# Swaps in a minibinder against a bacterial phosphatase

The target is a bacterial low molecular weight phosphatase family protein.

Target sequence: MKNLLFLCTGNYYRSRFCELYFNHHAQQRDLSWRADSRGLAPDITVFRNPGPLSPYSLEALQALGIRSDEKPRRPLTVYPADFLAADRIIALSRREHEPMLKAYFPSYEARVEYWEVGDIAIESPAEAVRKMIGLTEQLLSEIQTGESVEG

Starting binder sequence: NLTPNEEKVKELIREYGSKFLVWLIKRIVRENGLNDSDDEDILVRSFAKVLQKFIDEGLTVEEAFQETIDGI

Folding the sequences together gives this model.
Amino acid sequence: MKNLLFLCTGNYYRSRFCELYFNHHAQQRDLSWRADSRGLAPDITVFRNPGPLSPYSLEALQALGIRSDEKPRRPLTVYPADFLAADRIIALSRREHEPMLKAYFPSYEARVEYWEVGDIAIESPAEAVRKMIGLTEQLLSEIQTGESVEG
Amino acid sequence: NLTPNEEKVKELIREYGSKFLVWLIKRIVRENGLNDSDDEDILVRSFAKVLQKFIDEGLTVEEAFQETIDGI
């Protein structure tokens, strides 16, 4: 089992969508990968999120027929152990997250792959979800091809 | 010289009391092509413009602020 780590700032919206989308389809394709997600904010409680999971993520997953847990977990901050446990690490926005990685986790920044999915103040939820689906599907296809070759 | 909405935004930023949140707000303002000044009132005016799209959709200033923060 290989571990994929998605990172955004707050672990409430973008990285949670990608984790849940990836895990649903990885299970459907019988892949030997599992995703988790974390936030780069040093103190994730500063955001005072009203729930455990963004309604934008939940509604998008529901529209795709992907069920979330009855009681989803709250956002979690990333720690060094999470980087060490991961086989691949993807931060959702180079523009936003590369400076945070350089500032807070310089020892791990070289391992991080970057997408460019903007937060809600930058990119509409519809646009961001389309991007995350496309990028995650490309990733799933690459992994699926690699497992077929290895197998 | 701040509008009532801008005064509320300033109050919310101060209530959060987070240097990290201020740094994020500067990034958001800059990425929207607005002035990300170290001057608090200039930054507040710029961020209020970012929130205006949510306020135009019917959210209160507080709700627009939280919506933006929740989307990070």
């Amino acid at each position: 089992m290989k571990n994929l780590l998605f990172l955004c700032t707050g672990n409430y919206y973008r990285s949670r969508f990608c984790e849940l989308y990836f895990n649903h389809h990885a299970q459907q394709r019988d892949l030997s990968w599992r995703a988790d997600s974390r936030g780069l904010a040093p103190d994730i409680t500063v955001f005072r999120n009203p729930g455990p999971l963004s309604p934008y993520s939940l509604e998008a997953l529901q529209a795709l027929g992907i069920r979330s847990d009855e009681k989803p977990r709250r956002p979690l901050t990333v720690y060094p152990a999470d980087f060490l446990a991961a086989d691949r690490i993807i931060a959702l926005s180079r523009r936003e997250h590369e400076p945070m990685l350089k500032a807070y986790f310089p020892s791990y920044e070289a391992r991080v792959e970057y997408w460019e999915v903007g937060d809600i103040a930058i990119e509409s939820p519809a646009e961001a979800v389309r991007k995350m689906i496309g990028l995650t599907e490309q990733l799933l296809s690459e992994i699926q091809t690699g497992e077929s070759v290895e197998g | 010289n701040l509008t009532p909405n801008e005064e509320k935004v300033k109050e919310l930023i101060r209530e959060y009391g987070s240097k990290f949140l201020v740094w994020l707000i500067k990034r958001i303002v800059r990425e929207n092509g607005l002035n990300d000044s170290d001057d608090e009132d200039i930054l507040v005016r710029s961020f209020a413009k970012v929130l205006q799209k949510f306020i135009d959709e019917g959210l209160t200033v507080e709700e627009a602020f939280q919506e933006t923060i929740d989307g990070i």

Nothing here comes from an assay; all structures and binding effects are a model's predictions.

## T68K

What happens when the binder's Thr68, grazing target Ile120 and Ala121 from helix 4, becomes lysine?

The variant is predicted to bind much more weakly than the starting design, which remains the incumbent, or best so far. No reliable bound arrangement emerges. A long, charged chain probably suits this nonpolar patch poorly.

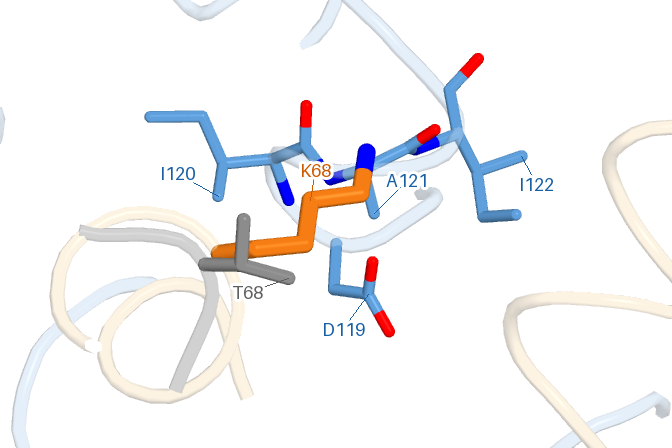
T68K overlaid on the earlier pose, with the old side chain gray, the new one orange, and target Asp119, Ile120, Ala121 and Ile122 blue. Here and below, any dashes link polar atoms that lie close in one sampled model; the discussion ignores those that don't recur across predictions.

## Y16R + L24D

Binder Tyr16 in helix 1 rests against target Val46 and Arg48, and binder Leu24 in helix 2 against target Thr9 and Phe47. How do arginine and aspartate fare in their places?

Together they are predicted to weaken binding greatly, and the binder cannot be placed with confidence. Burying a charge near target Phe47 may be costly, but either swap could be responsible.

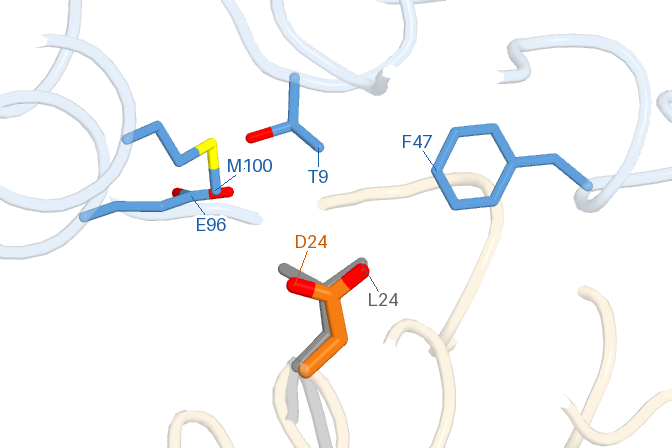
L24D overlaid on the earlier pose, with target Thr9, Phe47, Glu96 and Met100.

## W23R + V50M

What if arginine replaces helix 2's Trp23, which lies against target Pro99 and Met100, while methionine replaces helix 3's Val50, which skims target Ala121?

The pair is predicted to be harmful. Arg23 trades the ring's contacts for a hydrogen bond to target Tyr104, Met50 stays peripheral, and binder Phe54 loses target Ile120. Reduced nonpolar contact is a plausible cause.

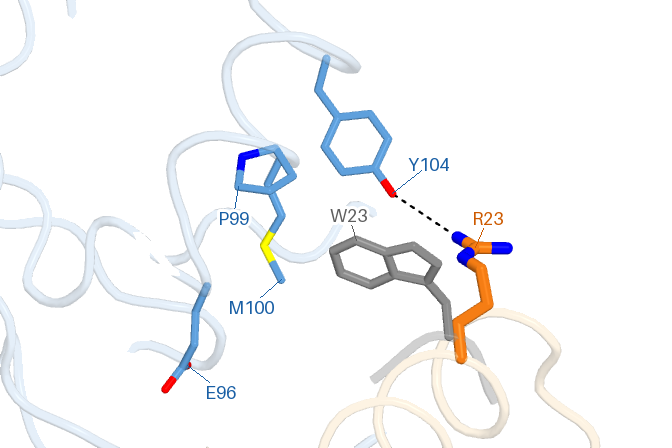
W23R beside target Pro99, Met100 and Tyr104.

## T68V + D70N

In helix 4, Thr68 grazes target Ile120 and Ala121, while Asp70 meets target Tyr12 and hydrogen-bonds to target Asn49. What do valine and asparagine do here?

This variant is predicted to bind more tightly and becomes the incumbent. Val68 settles against Ala121, and Asn70 keeps the aspartate's contacts. Binder Glu15 gains a salt bridge to target Arg48, and binder Arg27 a hydrogen bond to target Arg95's backbone. Better nonpolar fit, removal of a charge, or both may help.

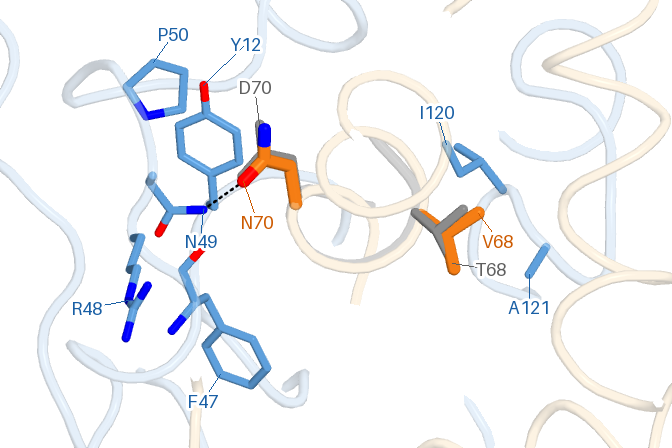
T68V + D70N with target Tyr12, Asn49, Ile120 and Ala121.

## L21H + F54V

Helix 2's Leu21 brushes target Val46, and helix 3's Phe54 leans on target Ile120. What follows from making them histidine and valine?

Binding is predicted to weaken sharply, with no dependable model of the complex. Losing hydrophobic bulk might disturb the interface or the binder's own fold, though the swaps cannot be judged separately.

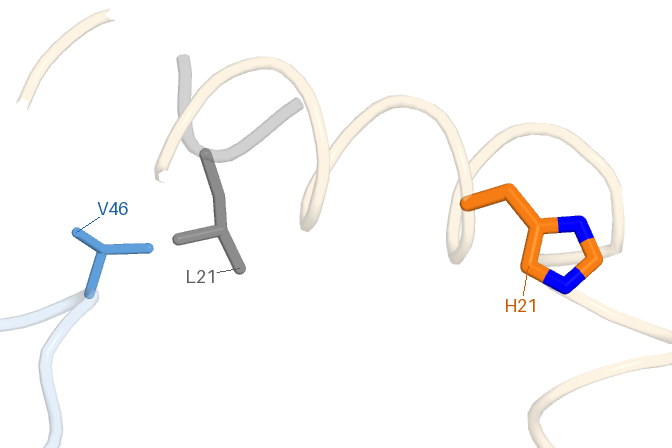
L21H overlaid on the earlier pose, near target Val46.

## N35D

Does it matter if Asn35, a binder loop residue without lasting target contact, becomes aspartate?

The swap is predicted to be harmless but no improvement, so the incumbent stays. Asp35 also makes no stable contact, which likely explains the tolerance. Elsewhere, binder Ile28 meets target Ala121, and binder Glu31 forms a salt bridge with target Arg95.

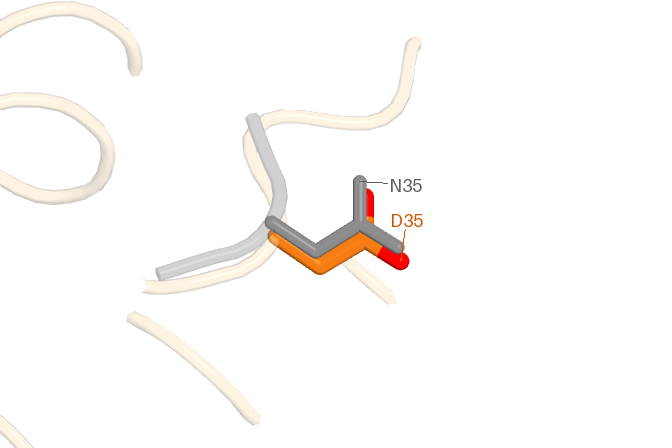
N35D, with no target residue close enough to draw.

## E31Q

Helix 2's Glu31 sits against target Arg95 and Ile122. What is the effect of uncharged glutamine?

Predicted binding is about the same, and the swap is not kept. Gln31 retains only Ile122, while binder Ile72 gains backbone hydrogen bonds to target Gly10 and Asp119. The charge appears dispensable.

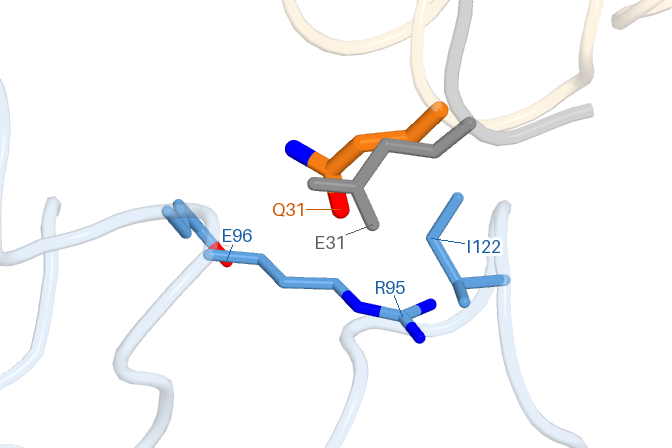
E31Q with target Arg95, Glu96 and Ile122.

## W23Y + I69L

Binder Trp23 covers target Pro99 and Met100, and helix 4's Ile69 contacts target Phe47. How do tyrosine and leucine compare?

They are predicted to strengthen binding, and both join the incumbent. Tyr23 only skims the same patch, while Leu69 keeps Phe47. Binder Arg27 exchanges its bond to target Arg95 for salt bridges with target Glu96 and Asp119. Those bridges or leucine's shape could explain the gain.

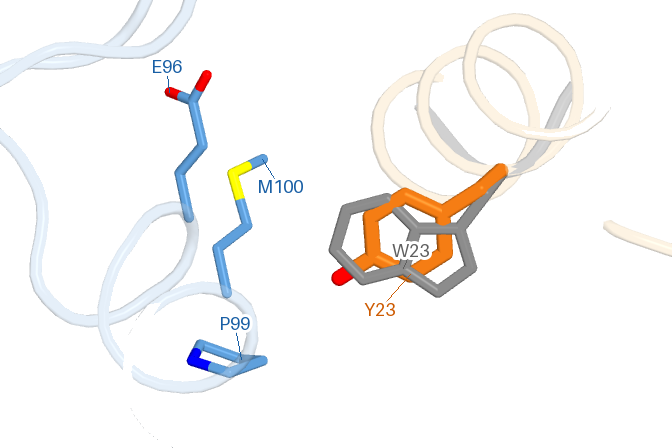
W23Y near target Glu96, Pro99 and Met100.

## L24M + V68T

What if binder Leu24, against target Thr9 and Phe47, becomes methionine, while binder Val68, against target Ala121, reverts to threonine?

The variant is predicted to bind about as tightly, leaving the incumbent in place. Met24 contacts target Thr9, Glu96 and Met100, binder Phe20 picks up Phe47, and Thr68 makes only glancing contact. The swaps may offset each other, or both may matter little.

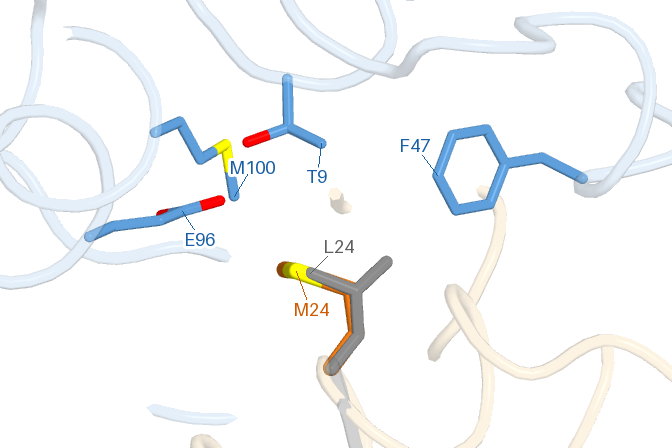
L24M among target Thr9, Phe47, Glu96 and Met100.

## Y23P

Binder Tyr23 makes only light contact with target Pro99 and Met100. What does proline do in its place?

It is predicted to weaken binding. Pro23 has no lasting target contact, and binder Phe20 loses target Thr9. Lacking a backbone amide hydrogen, proline probably distorts helix 2.

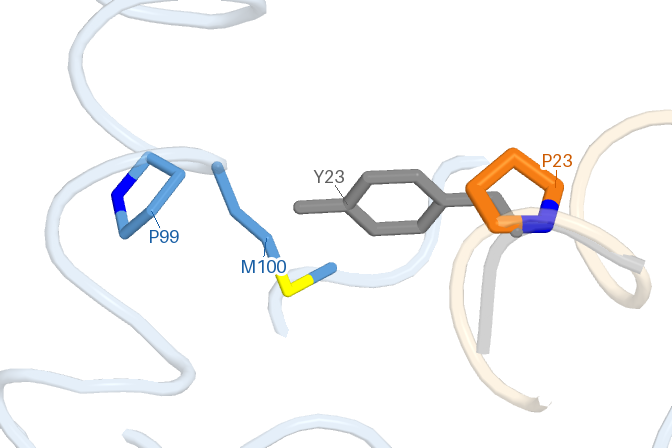
Y23P beside target Pro99 and Met100.

## L24Q

How does glutamine fare in place of binder Leu24, which contacts target Thr9 and Phe47?

The swap is predicted to be helpful and is carried forward. Gln24 lightly brushes target Thr9, Glu96 and Met100. Binder Phe20 gains Phe47, while binder Tyr16 loses target Val46 and binder Gly71 its backbone bond to target Ile120. A neutral amide may suit these partly polar surroundings, but the contacts do not clearly explain the gain.

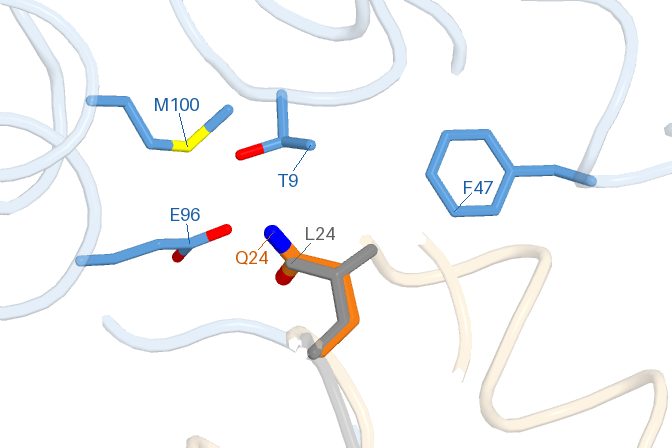
L24Q among target Thr9, Phe47, Glu96 and Met100.

## R27N

Helix 2's Arg27 lies along target Glu96 and forms salt bridges with it and target Asp119. What happens with asparagine?

This variant is predicted to bind more weakly. Asn27 holds no stable contact, although binder Tyr23 closes in on target Met100. The acidic patch seems to need arginine's reach, its charge, or both.

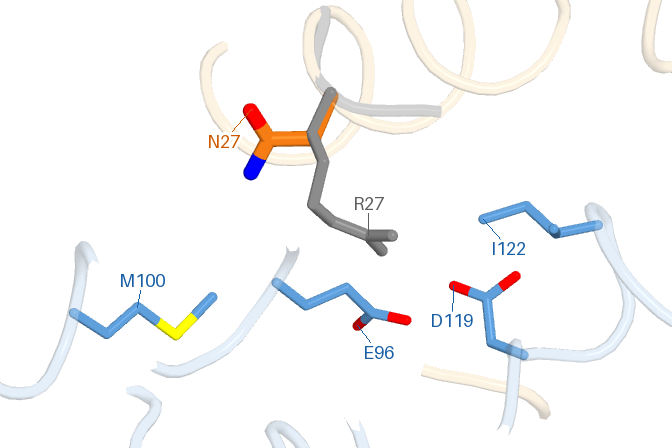
R27N with target Glu96, Met100, Asp119 and Ile122.

## E15D + I28V

Helix 1's Glu15 forms a salt bridge with target Arg48, and helix 2's Ile28 touches target Ala121. What comes of shortening both?

The pair is predicted to be roughly neutral and is not adopted. Asp15 keeps the bridge, Val28 grazes target Asp119, Ala121 and Ile122, and binder Phe20 gains target Val46. Preserving each side chain's chemistry may be enough.

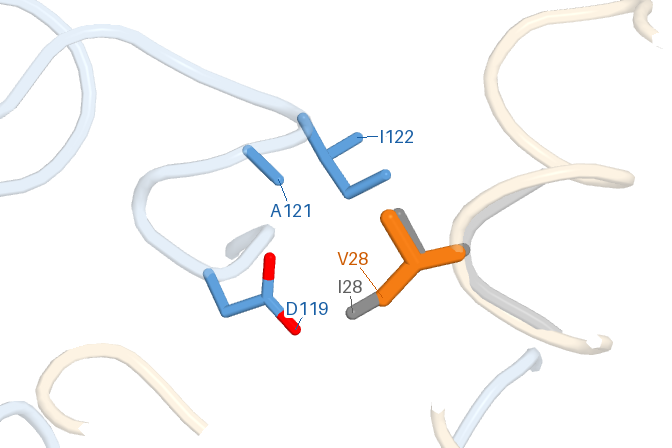
I28V near target Asp119, Ala121 and Ile122.

## I72H

The binder's terminal Ile72 nestles against target Thr9 and Phe47, its backbone hydrogen-bonding to target Gly10 and Arg14. What does histidine change?

Binding is predicted to be far weaker. His72 shifts to target Tyr12, Tyr13, Asp119 and Ile120, hydrogen-bonding with Tyr13, Arg14 and Asp119. Despite further gains around target Arg48 and Ile120, binder Phe20 loses Thr9, binder Arg27 its Asp119 bridge, and binder Ile28 target Ala121. The new polar bonds apparently cannot replace isoleucine's fit.

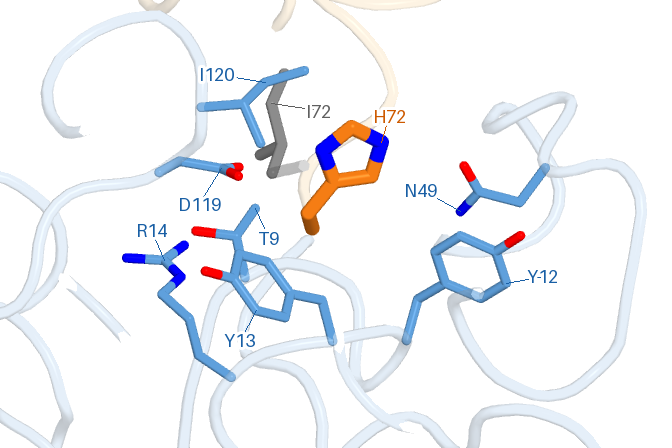
I72H with target Thr9, Tyr12, Tyr13, Arg14, Asp119 and Ile120.

## Y23W

What if binder Tyr23, skimming target Pro99 and Met100, returns to tryptophan?

Predicted binding hardly changes, so the incumbent keeps tyrosine. Trp23 presses against target Pro99, Met100 and Tyr104 without evident benefit. Either ring seems adequate, suggesting that I69L drove the earlier paired gain, although the binder has since acquired Gln24.

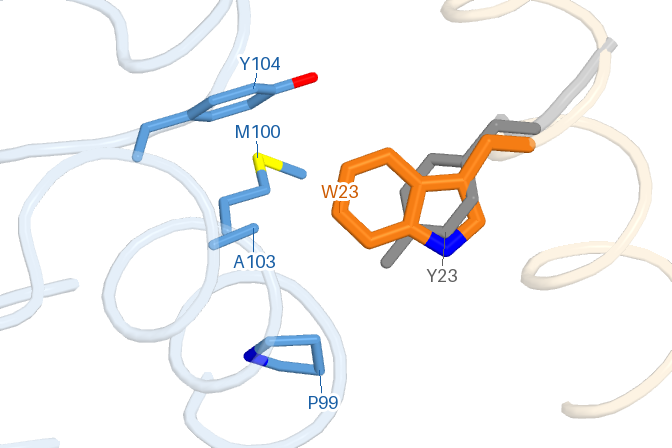
Y23W beside target Pro99, Met100, Ala103 and Tyr104.

## F20Y + I72N

Helix 2's Phe20 is surrounded by target Thr9, Ala41, Pro42, Phe47, Met100 and Tyr104. Binder Ile72 shares Thr9 and Phe47 and bonds through its backbone to target Gly10 and Arg14. How do tyrosine and asparagine serve here?

The combination is predicted to be very harmful. Tyr20 loses Thr9, while Asn72 keeps only the Arg14 bond and moves against target Asp119. Binder Ile28 and Leu69 lose target Ala121 and Phe47, respectively. Added polarity probably disrupts this hydrophobic cluster, though each swap's share is unknown.

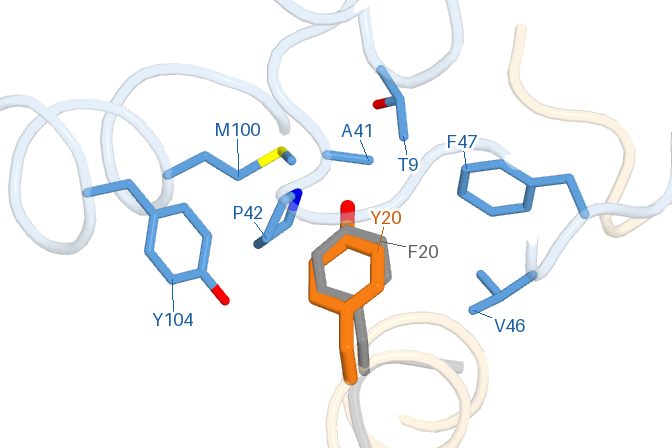
F20Y among target Thr9, Ala41, Pro42, Phe47, Met100 and Tyr104.

## G71Y

Gly71, ending helix 4, lightly contacts target Tyr13, Arg14, Asp119 and Ile120. What happens when it becomes tyrosine?

The variant is predicted to bind much more weakly, and its placement on the target is uncertain. There is probably no room for a ring here.

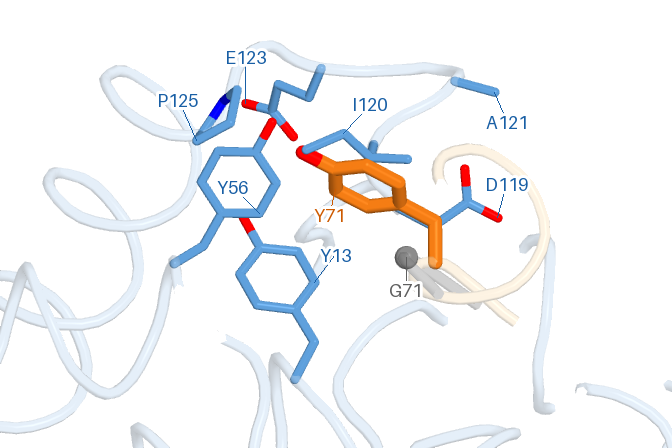
G71Y overlaid on the earlier pose, with target Tyr13, Tyr56, Asp119 and Ile120.

## W23Y + L24Q + T68V + I69L + D70N

The best design overall carries these swaps and is predicted to bind far more tightly than the start, with a confidently modelled interface.

Final binder sequence: NLTPNEEKVKELIREYGSKFLVYQIKRIVRENGLNDSDDEDILVRSFAKVLQKFIDEGLTVEEAFQEVLNGI

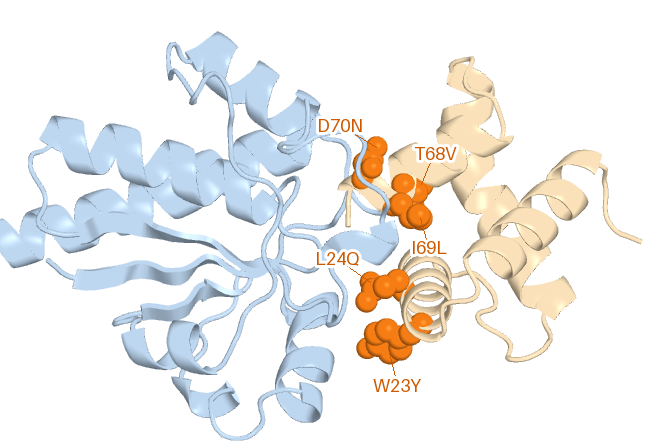
The final complex, with the target pale blue, the binder pale orange and the changed side chains as orange spheres.

## What this target wants

The predictions favor hydrophobic side chains around target Phe47, supplied by binder Phe20, Leu69 and Ile72, with the terminal backbone bonding to target Gly10 and Arg14. They also favor a long, positive residue at binder position 27, facing target Glu96 and Asp119.

Elsewhere on the binder, they favor glutamine over leucine at 24, tyrosine or tryptophan at 23, and glycine over a bulky ring at 71. Val68 and Asn70 are favored as a pair, facing target Ala121 and Asn49, respectively. Binder positions 15, 28, 31 and 35 tolerate conservative swaps.

The predictions argue against lysine at 68, proline at 23, a short neutral residue at 27 and polar replacements at 72, even one that adds hydrogen bonds.